Client: What surface does this minibinder cover on its target, a penicillin-binding protein transpeptidase domain-containing protein?

Target: MQRELFDILSLYGLSVEYPRSWKIIIESRQVTFQEGKVNALGNDILMGLLWEKVERAITLEEYEERVLTNLKKKDKKFKLTRKEVTEISGHRAFKETMETRGRSGFVGLKKGAVEHSHCMFFCDFHRRFVTVYVSLVPSLRAEHQPVIDEIFDSIRCIH

Starting binder: MSSIAERFLRILKNIDSGPELFEELGIESERIEIEREEDEDGVERILRARGSDKLKLKIRIDKNNRLEYKAKGKKVSEEFIARLIRLLESR

This is the structural model for those sequences.
Amino acid sequence: MQRELFDILSLYGLSVEYPRSWKIIIESRQVTFQEGKVNALGNDILMGLLWEKVERAITLEEYEERVLTNLKKKDKKFKLTRKEVTEISGHRAFKETMETRGRSGFVGLKKGAVEHSHCMFFCDFHRRFVTVYVSLVPSLRAEHQPVIDEIFDSIRCIH
Amino acid sequence: MSSIAERFLRILKNIDSGPELFEELGIESERIEIEREEDEDGVERILRARGSDKLKLKIRIDKNNRLEYKAKGKKVSEEFIARLIRLLESR
């Protein structure tokens, strides 16, 4: 009764689990093997899966800097609070947590602090960058922590 | 019928079939929304295409493993439904 049931989001060799009750939104005009974005909307929480191929070879560190710089531009209250190095399907990955002020485009949230956690990596087999992210109100993190952990533990890049 | 229902349950667990299914059905869309509802009587998945073409597809598998579906949209016809079923059976 209290356990979350998960479904698998699987597209173009990428997979991640998400709670069954969440609403999936796919921007289909822009979903190809090379790039795409899928959101799963829960109650007060959002998951995203984003992948893109950049025209120039850049490192994961350069890609990270591009992402963080863009977030800083959009929100003066941006703060990176945690970074760790991990691995997704054999690929080096950055797992990071950060906060912004309610301008991140998070659906359903009112103005206020928003916490984002993401895991990003480069797949040298498919030659694309992949990011899975979860956004929520910081006060709700403890309630959602098991779901967030399951999401990030489930990320696969399938070759 | 139950084999079709089993196939569709597999498709519902694997979201990549949604965009490919709509493309094969000739549905042009800018946004696909997928929802799941589950109750005592069965499991229902609602798929919506929005944008150039609009389609609402409800697929329900009841507790007896019977497949029910409803489709609404400008391109929905008997031929559309026949194509949908053929595609589901081929997967």

Consultant: It covers strands and loops between target D7 and T32. The binder's first strand pairs with target I24 and I26, while its first helix lies over target L9 and L11. All structures and outcomes here are computed, so they are plausible but untested.

Client: The first trial combines I15L, E33T and E35P. Binder I15 rests on target L9 and L11, and both glutamates form salt bridges with target K23.

Consultant: Predicted affinity decreases, and the starting design remains the running best. No reliable pose emerges. Both charges facing target K23 are gone, and proline may disrupt the strand, but the effects cannot be separated.

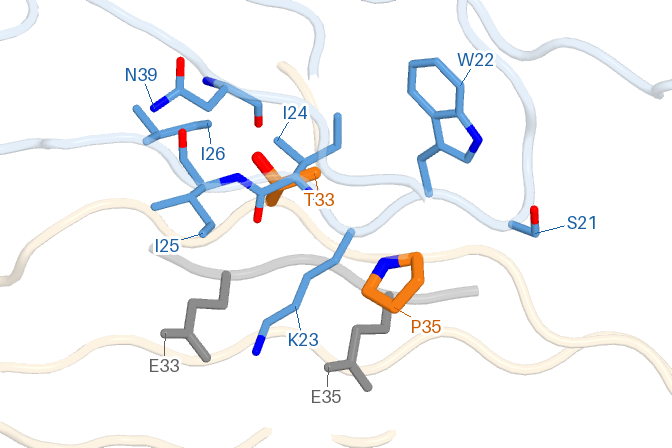
E33T and E35P laid onto the earlier pose near target K23 and I24, with old side chains gray, new ones orange and target residues blue. The close-ups each come from a single predicted structure, whose polar contacts are dashed; some don't hold up in repeat predictions, and the text doesn't count them.

Client: What about D16E, where the helix aspartate touches target L11?

Consultant: It increases predicted affinity and is kept. Glutamate contacts target L11 and Y12 and hydrogen-bonds to the latter's backbone, so the extra reach probably helps.

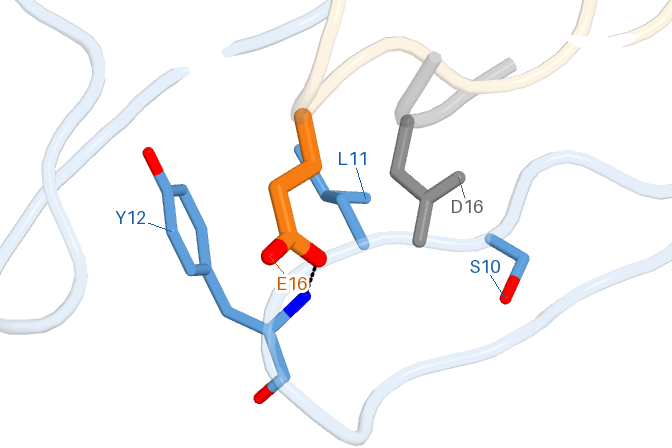
D16E beside target S10, L11 and Y12.

Client: Next come L12N and S29F. Binder L12 has no steady contact, while S29, in a loop, hydrogen-bonds to target S28.

Consultant: Predicted affinity increases, and both carry forward. N12 grazes target D7, and F29 brushes target I26, S28 and R29. Binder E16 now hydrogen-bonds to target Y18, so a resettled helix may contribute.

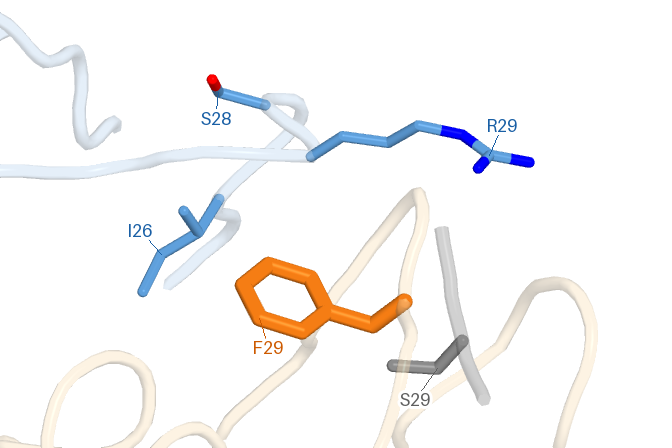
S29F near target I26, S28 and R29.

Client: And E33Q with R45W? Binder E33 pairs with target K23, and R45, on the second strand, lightly touches target D7 and Y18.

Consultant: Both are rejected, as predicted affinity decreases sharply and no dependable pose remains. Losing the salt bridge could be responsible, as could tryptophan's bulk.

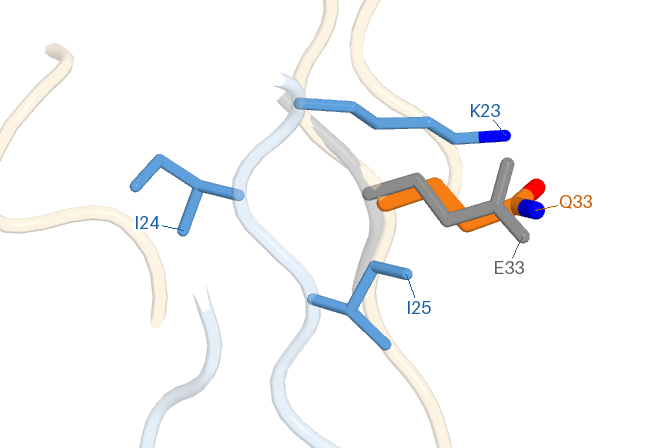
E33Q laid onto the earlier pose near target K23, I24 and I25.

Client: Take R7K, I15L, E30D and D53M together. Of these binder positions, only E30 now has a steady contact, against target R29.

Consultant: All four join the running best with an increase in predicted affinity. D30 forms a salt bridge with target R29, while the others stay unengaged. That bridge may help, though nothing isolates it.

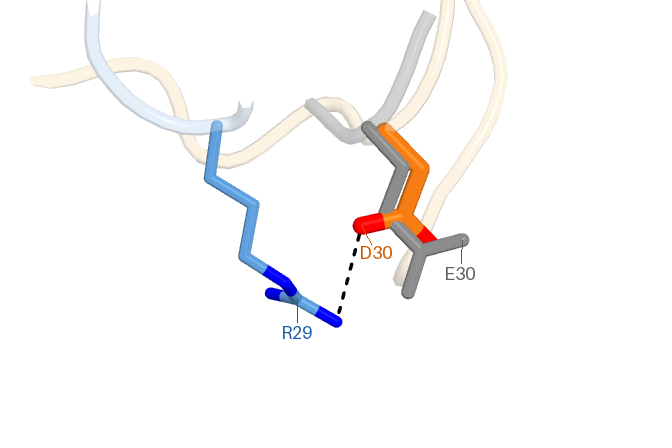
E30D beside target R29.

Client: What does R31E do? This strand arginine makes a salt bridge with target E27.

Consultant: It causes a large decrease in predicted affinity and is dropped. E31 lies against target I25, and the bridge is gone. Placing an acid near target E27 probably turns attraction into repulsion.

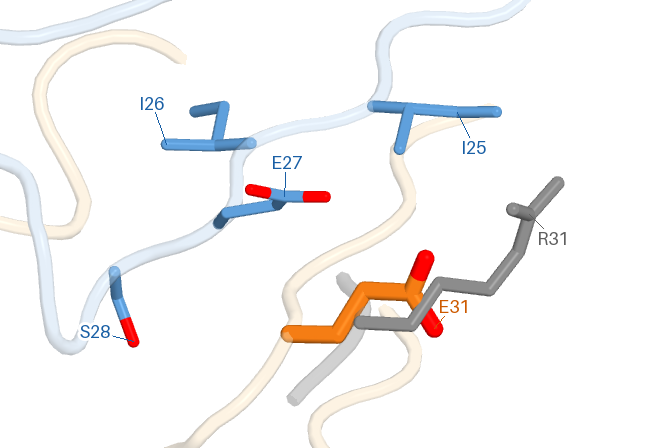
R31E among target I25, I26, E27 and S28.

Client: And L9D, at a helix position without steady target contact?

Consultant: Predicted affinity is essentially unchanged, so the running best stands. Aspartate also stays clear of the target, which may explain the indifference.

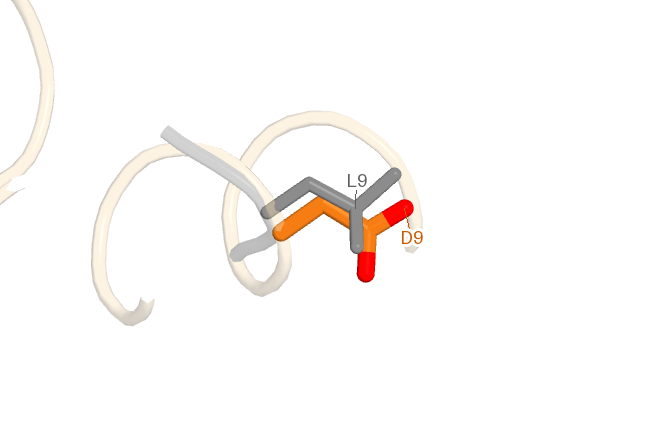
L9D, with no target residue close enough to draw.

Client: Now E20D and E23K, both in the helix. Binder E20 touches target L11 and Y12 and hydrogen-bonds to the Y12 backbone; binder E23 also hydrogen-bonds to that tyrosine.

Consultant: Predicted affinity holds about level, and neither is kept. D20 hydrogen-bonds to target Y12, and the lysine reaches the backbone of target V31, perhaps offsetting the lost contacts.

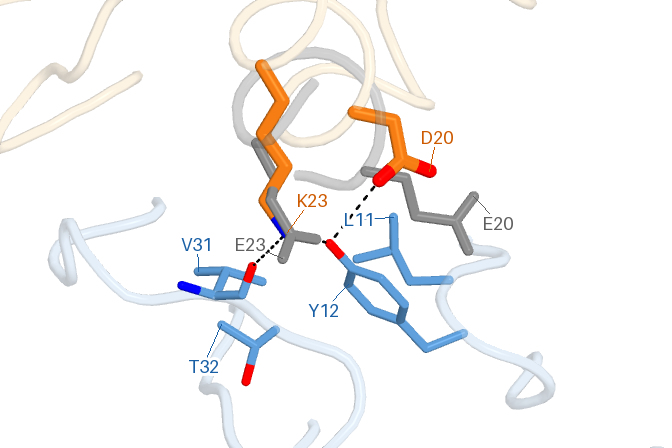
E20D and E23K near target L11, Y12, V31 and T32.

Client: How about E16P with F29Y? Binder E16 touches target I8 and hydrogen-bonds to target Y18, close to the like charge of target D7. F29 skims target S28 and R29.

Consultant: The pair increases predicted affinity and is adopted. P16 sits against target L9, and tyrosine's added hydroxyl allows a hydrogen bond to the backbone of target V31. That bond or relief of charge repulsion could be the reason.

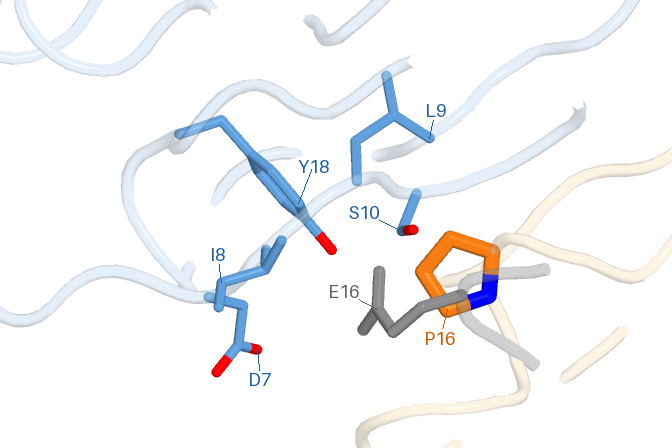
E16P near target D7, I8, L9 and Y18.

Client: What about R91F, at the binder's end, where arginine has no lasting contact?

Consultant: Predicted affinity decreases steeply, so arginine stays. Phenylalanine makes no steady contact either, and binder R36 gains a salt bridge with target D7. The contacts do not explain this result.

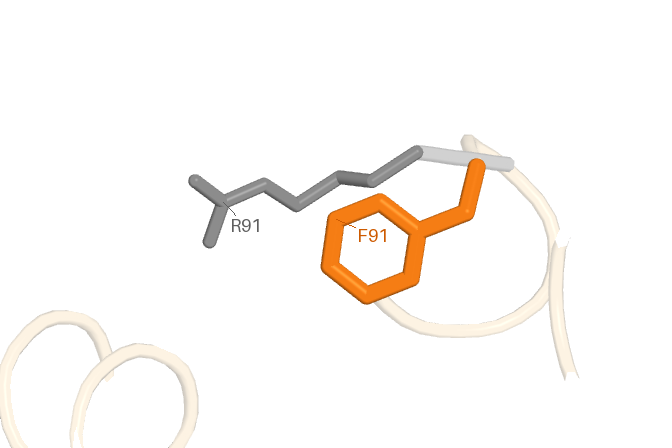
R91F, with no target residue close enough to draw.

Client: Suppose E20D comes with E35D. Binder E20 contacts target L11 and Y12, and E35 pairs with target K23.

Consultant: There is a large decrease in predicted affinity, and both are discarded. D35 keeps its salt bridge, while D20 retains only packing against target Y12. Shorter side chains may fit less well, but E20D was tolerated alongside E23K, so it cannot simply take the blame.

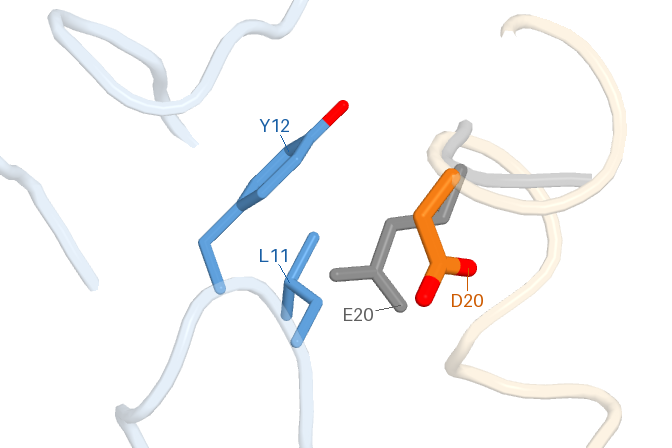
E20D beside target L11 and Y12.

Client: Then I11F, P16E and G18I, all in the helix? Only binder P16 has a steady partner, target L9.

Consultant: Predicted affinity increases, making this the running best. E16 regains target I8 and Y18 despite the nearby D7, while F11 and I18 make no steady contact. They might stabilize the binder itself. Since both directions of the swap at position 16 accompany gains, the companion edits probably matter.

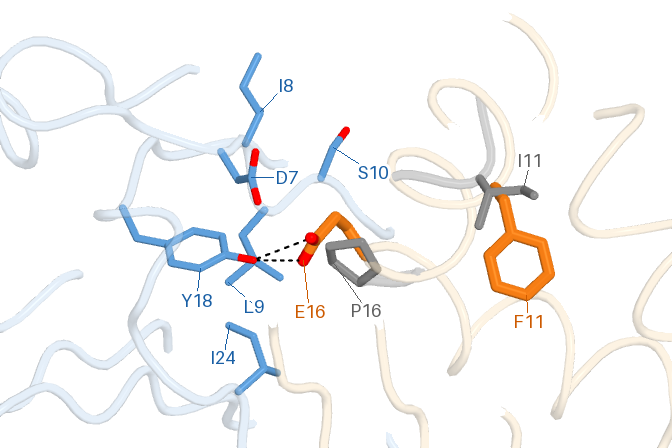
P16E and I11F, with target D7, I8, L9, Y18 and I24.

Client: Consider E23I and I34K. Binder E23 packs against and hydrogen-bonds to target Y12; I34 pairs backbones with target I24 and rests against it.

Consultant: Predicted affinity decreases greatly, and neither survives. I23 only grazes target Y12 and V31, and binder Y29 loses its hydrogen bond. K34 keeps its contacts, but a charge beside target I24 is probably unfavorable, as may be losing the polar group at binder position 23.

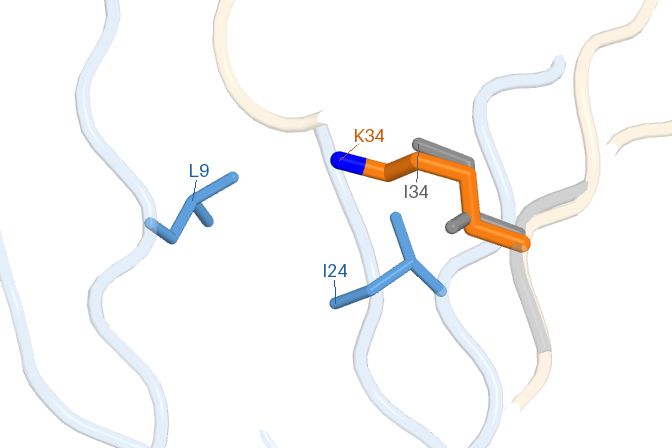
I34K near target L9 and I24.

Client: And E23I with Y29L? The old residues hydrogen-bond to target Y12 and the target V31 backbone, respectively.

Consultant: These are set aside after a large decrease in predicted affinity. I23 has no steady contact, and L29 merely brushes target S28 and R29. Neither side chain can hydrogen-bond, which likely costs the binder its hold on these loops.

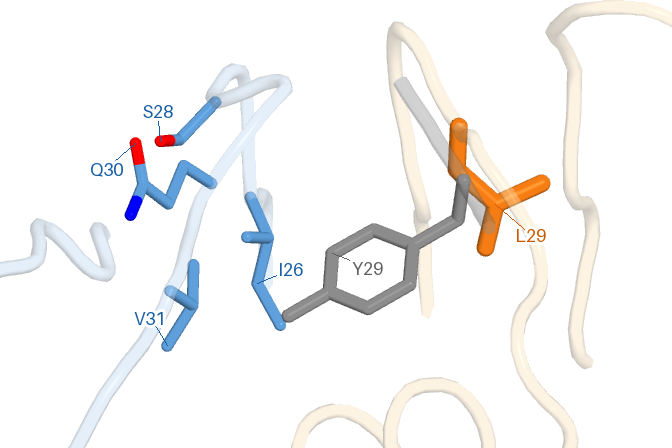
Y29L near target I26, S28, Q30 and V31.

Client: What of D30E and E89K? Binder D30 now only skims target I26 through R29, and E89, in the second helix, has no steady contact.

Consultant: Little changes in predicted affinity, and the running best remains. E30 also touches lightly and K89 stays unengaged, suggesting that acid length at position 30 matters little here.

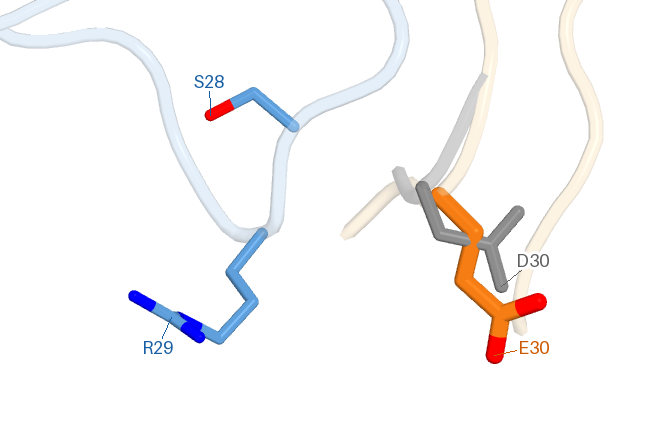
D30E near target S28 and R29.

Client: Next, E16Q and R31L. Binder E16 contacts target I8 and Y18, and R31 pairs with target E27.

Consultant: Predicted affinity stays about the same, so neither carries forward. The pose shifts: Q16 meets target L11 and Y12, L31 grazes target I25 through E27, and binder N12 and N14 form backbone hydrogen bonds with target S10. These may compensate for the lost salt bridge.

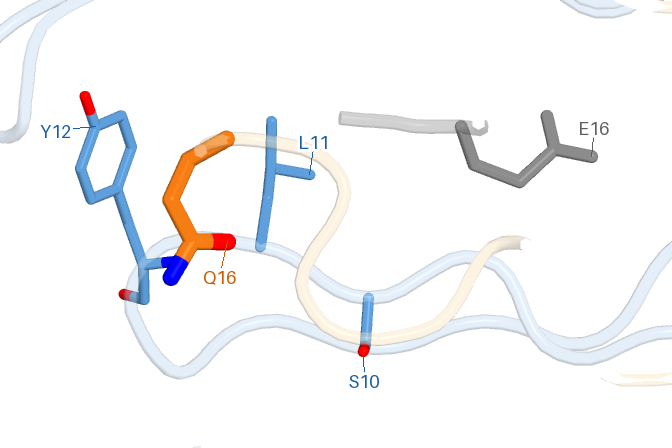
E16Q near target S10, L11 and Y12, with the old binder laid onto the new pose.

Client: And S17K with E37K? Binder S17 lightly touches target S10 and L11, while E37 has no steady partner.

Consultant: They leave predicted affinity roughly level and are not retained. Neither lysine engages the target. The pose moves, with binder N12 taking over E16's hydrogen bond to target Y18, apparently an even trade.

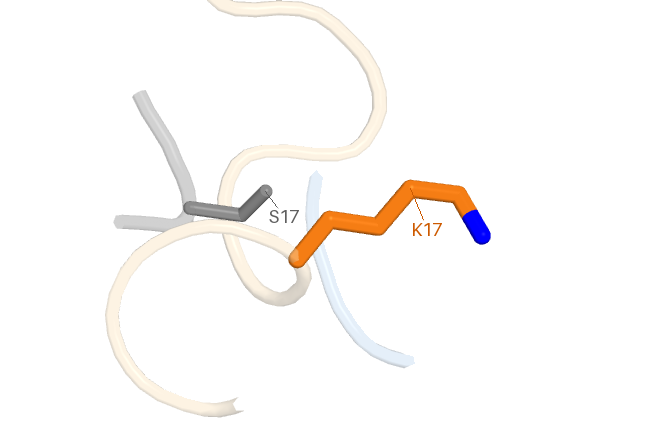
S17K, with the old binder laid onto the new pose and no target residue close enough to draw.

Client: What happens with P19G? This helix proline nestles against target L11, I26 and V31.

Consultant: Predicted affinity decreases substantially, so proline stays. Glycine only skims target I26 and V31, and binder Y29 trades its bond to target V31 for other contacts. Removing the ring probably leaves a hydrophobic patch unfilled and loosens the helix.

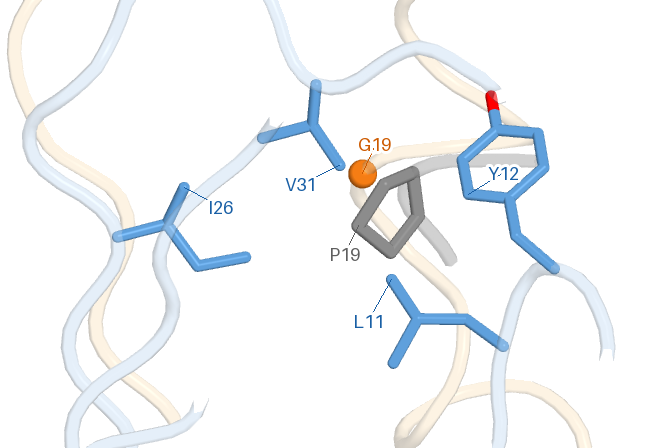
P19G among target L11, Y12, I26 and V31.

Client: Which design is best overall?

Consultant: The one from the trial of I11F, P16E and G18I. Relative to the start, it carries R7K, I11F, L12N, I15L, D16E, G18I, S29Y, E30D and D53M, with a large increase in predicted affinity and a confidently modelled interface.

Final binder: MSSIAEKFLRFNKNLESIPELFEELGIEYDRIEIEREEDEDGVERILRARGSMKLKLKIRIDKNNRLEYKAKGKKVSEEFIARLIRLLESR

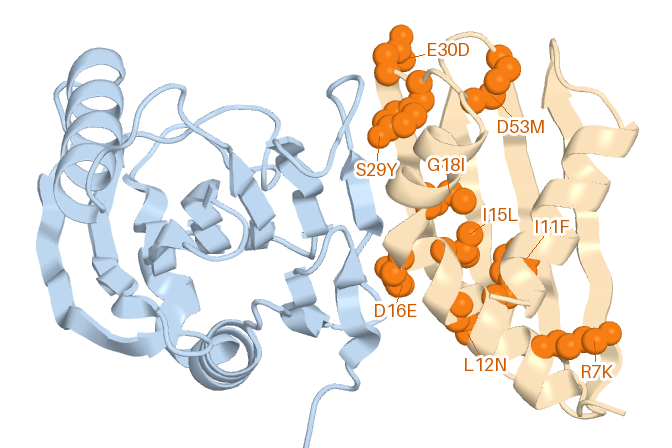
The final complex, with the target pale blue, the binder pale orange and side chains differing from the start as orange spheres.

Client: So what does this target want from a binder?

Consultant: The predictions favor a strand whose hydrophobic I32 and I34 pair with target I26 and I24, with glutamates at binder positions 33 and 35 facing target K23. Binder R31 and R45 complement target E27 and D7. In the helix, they favor P19 against target L11, I26 and V31, and polar side chains at positions 20 and 23 near target Y12, with binder Y29 reaching the target V31 backbone. Binder position 16 is more permissive.

They disfavor an acid at binder position 31, glycine at 19 and, for unclear reasons, phenylalanine at 91. On the weaker evidence of combined edits, avoid isoleucine at 23, lysine at 34, leucine at 29, shortening both E20 and E35, and removing the charge at 33.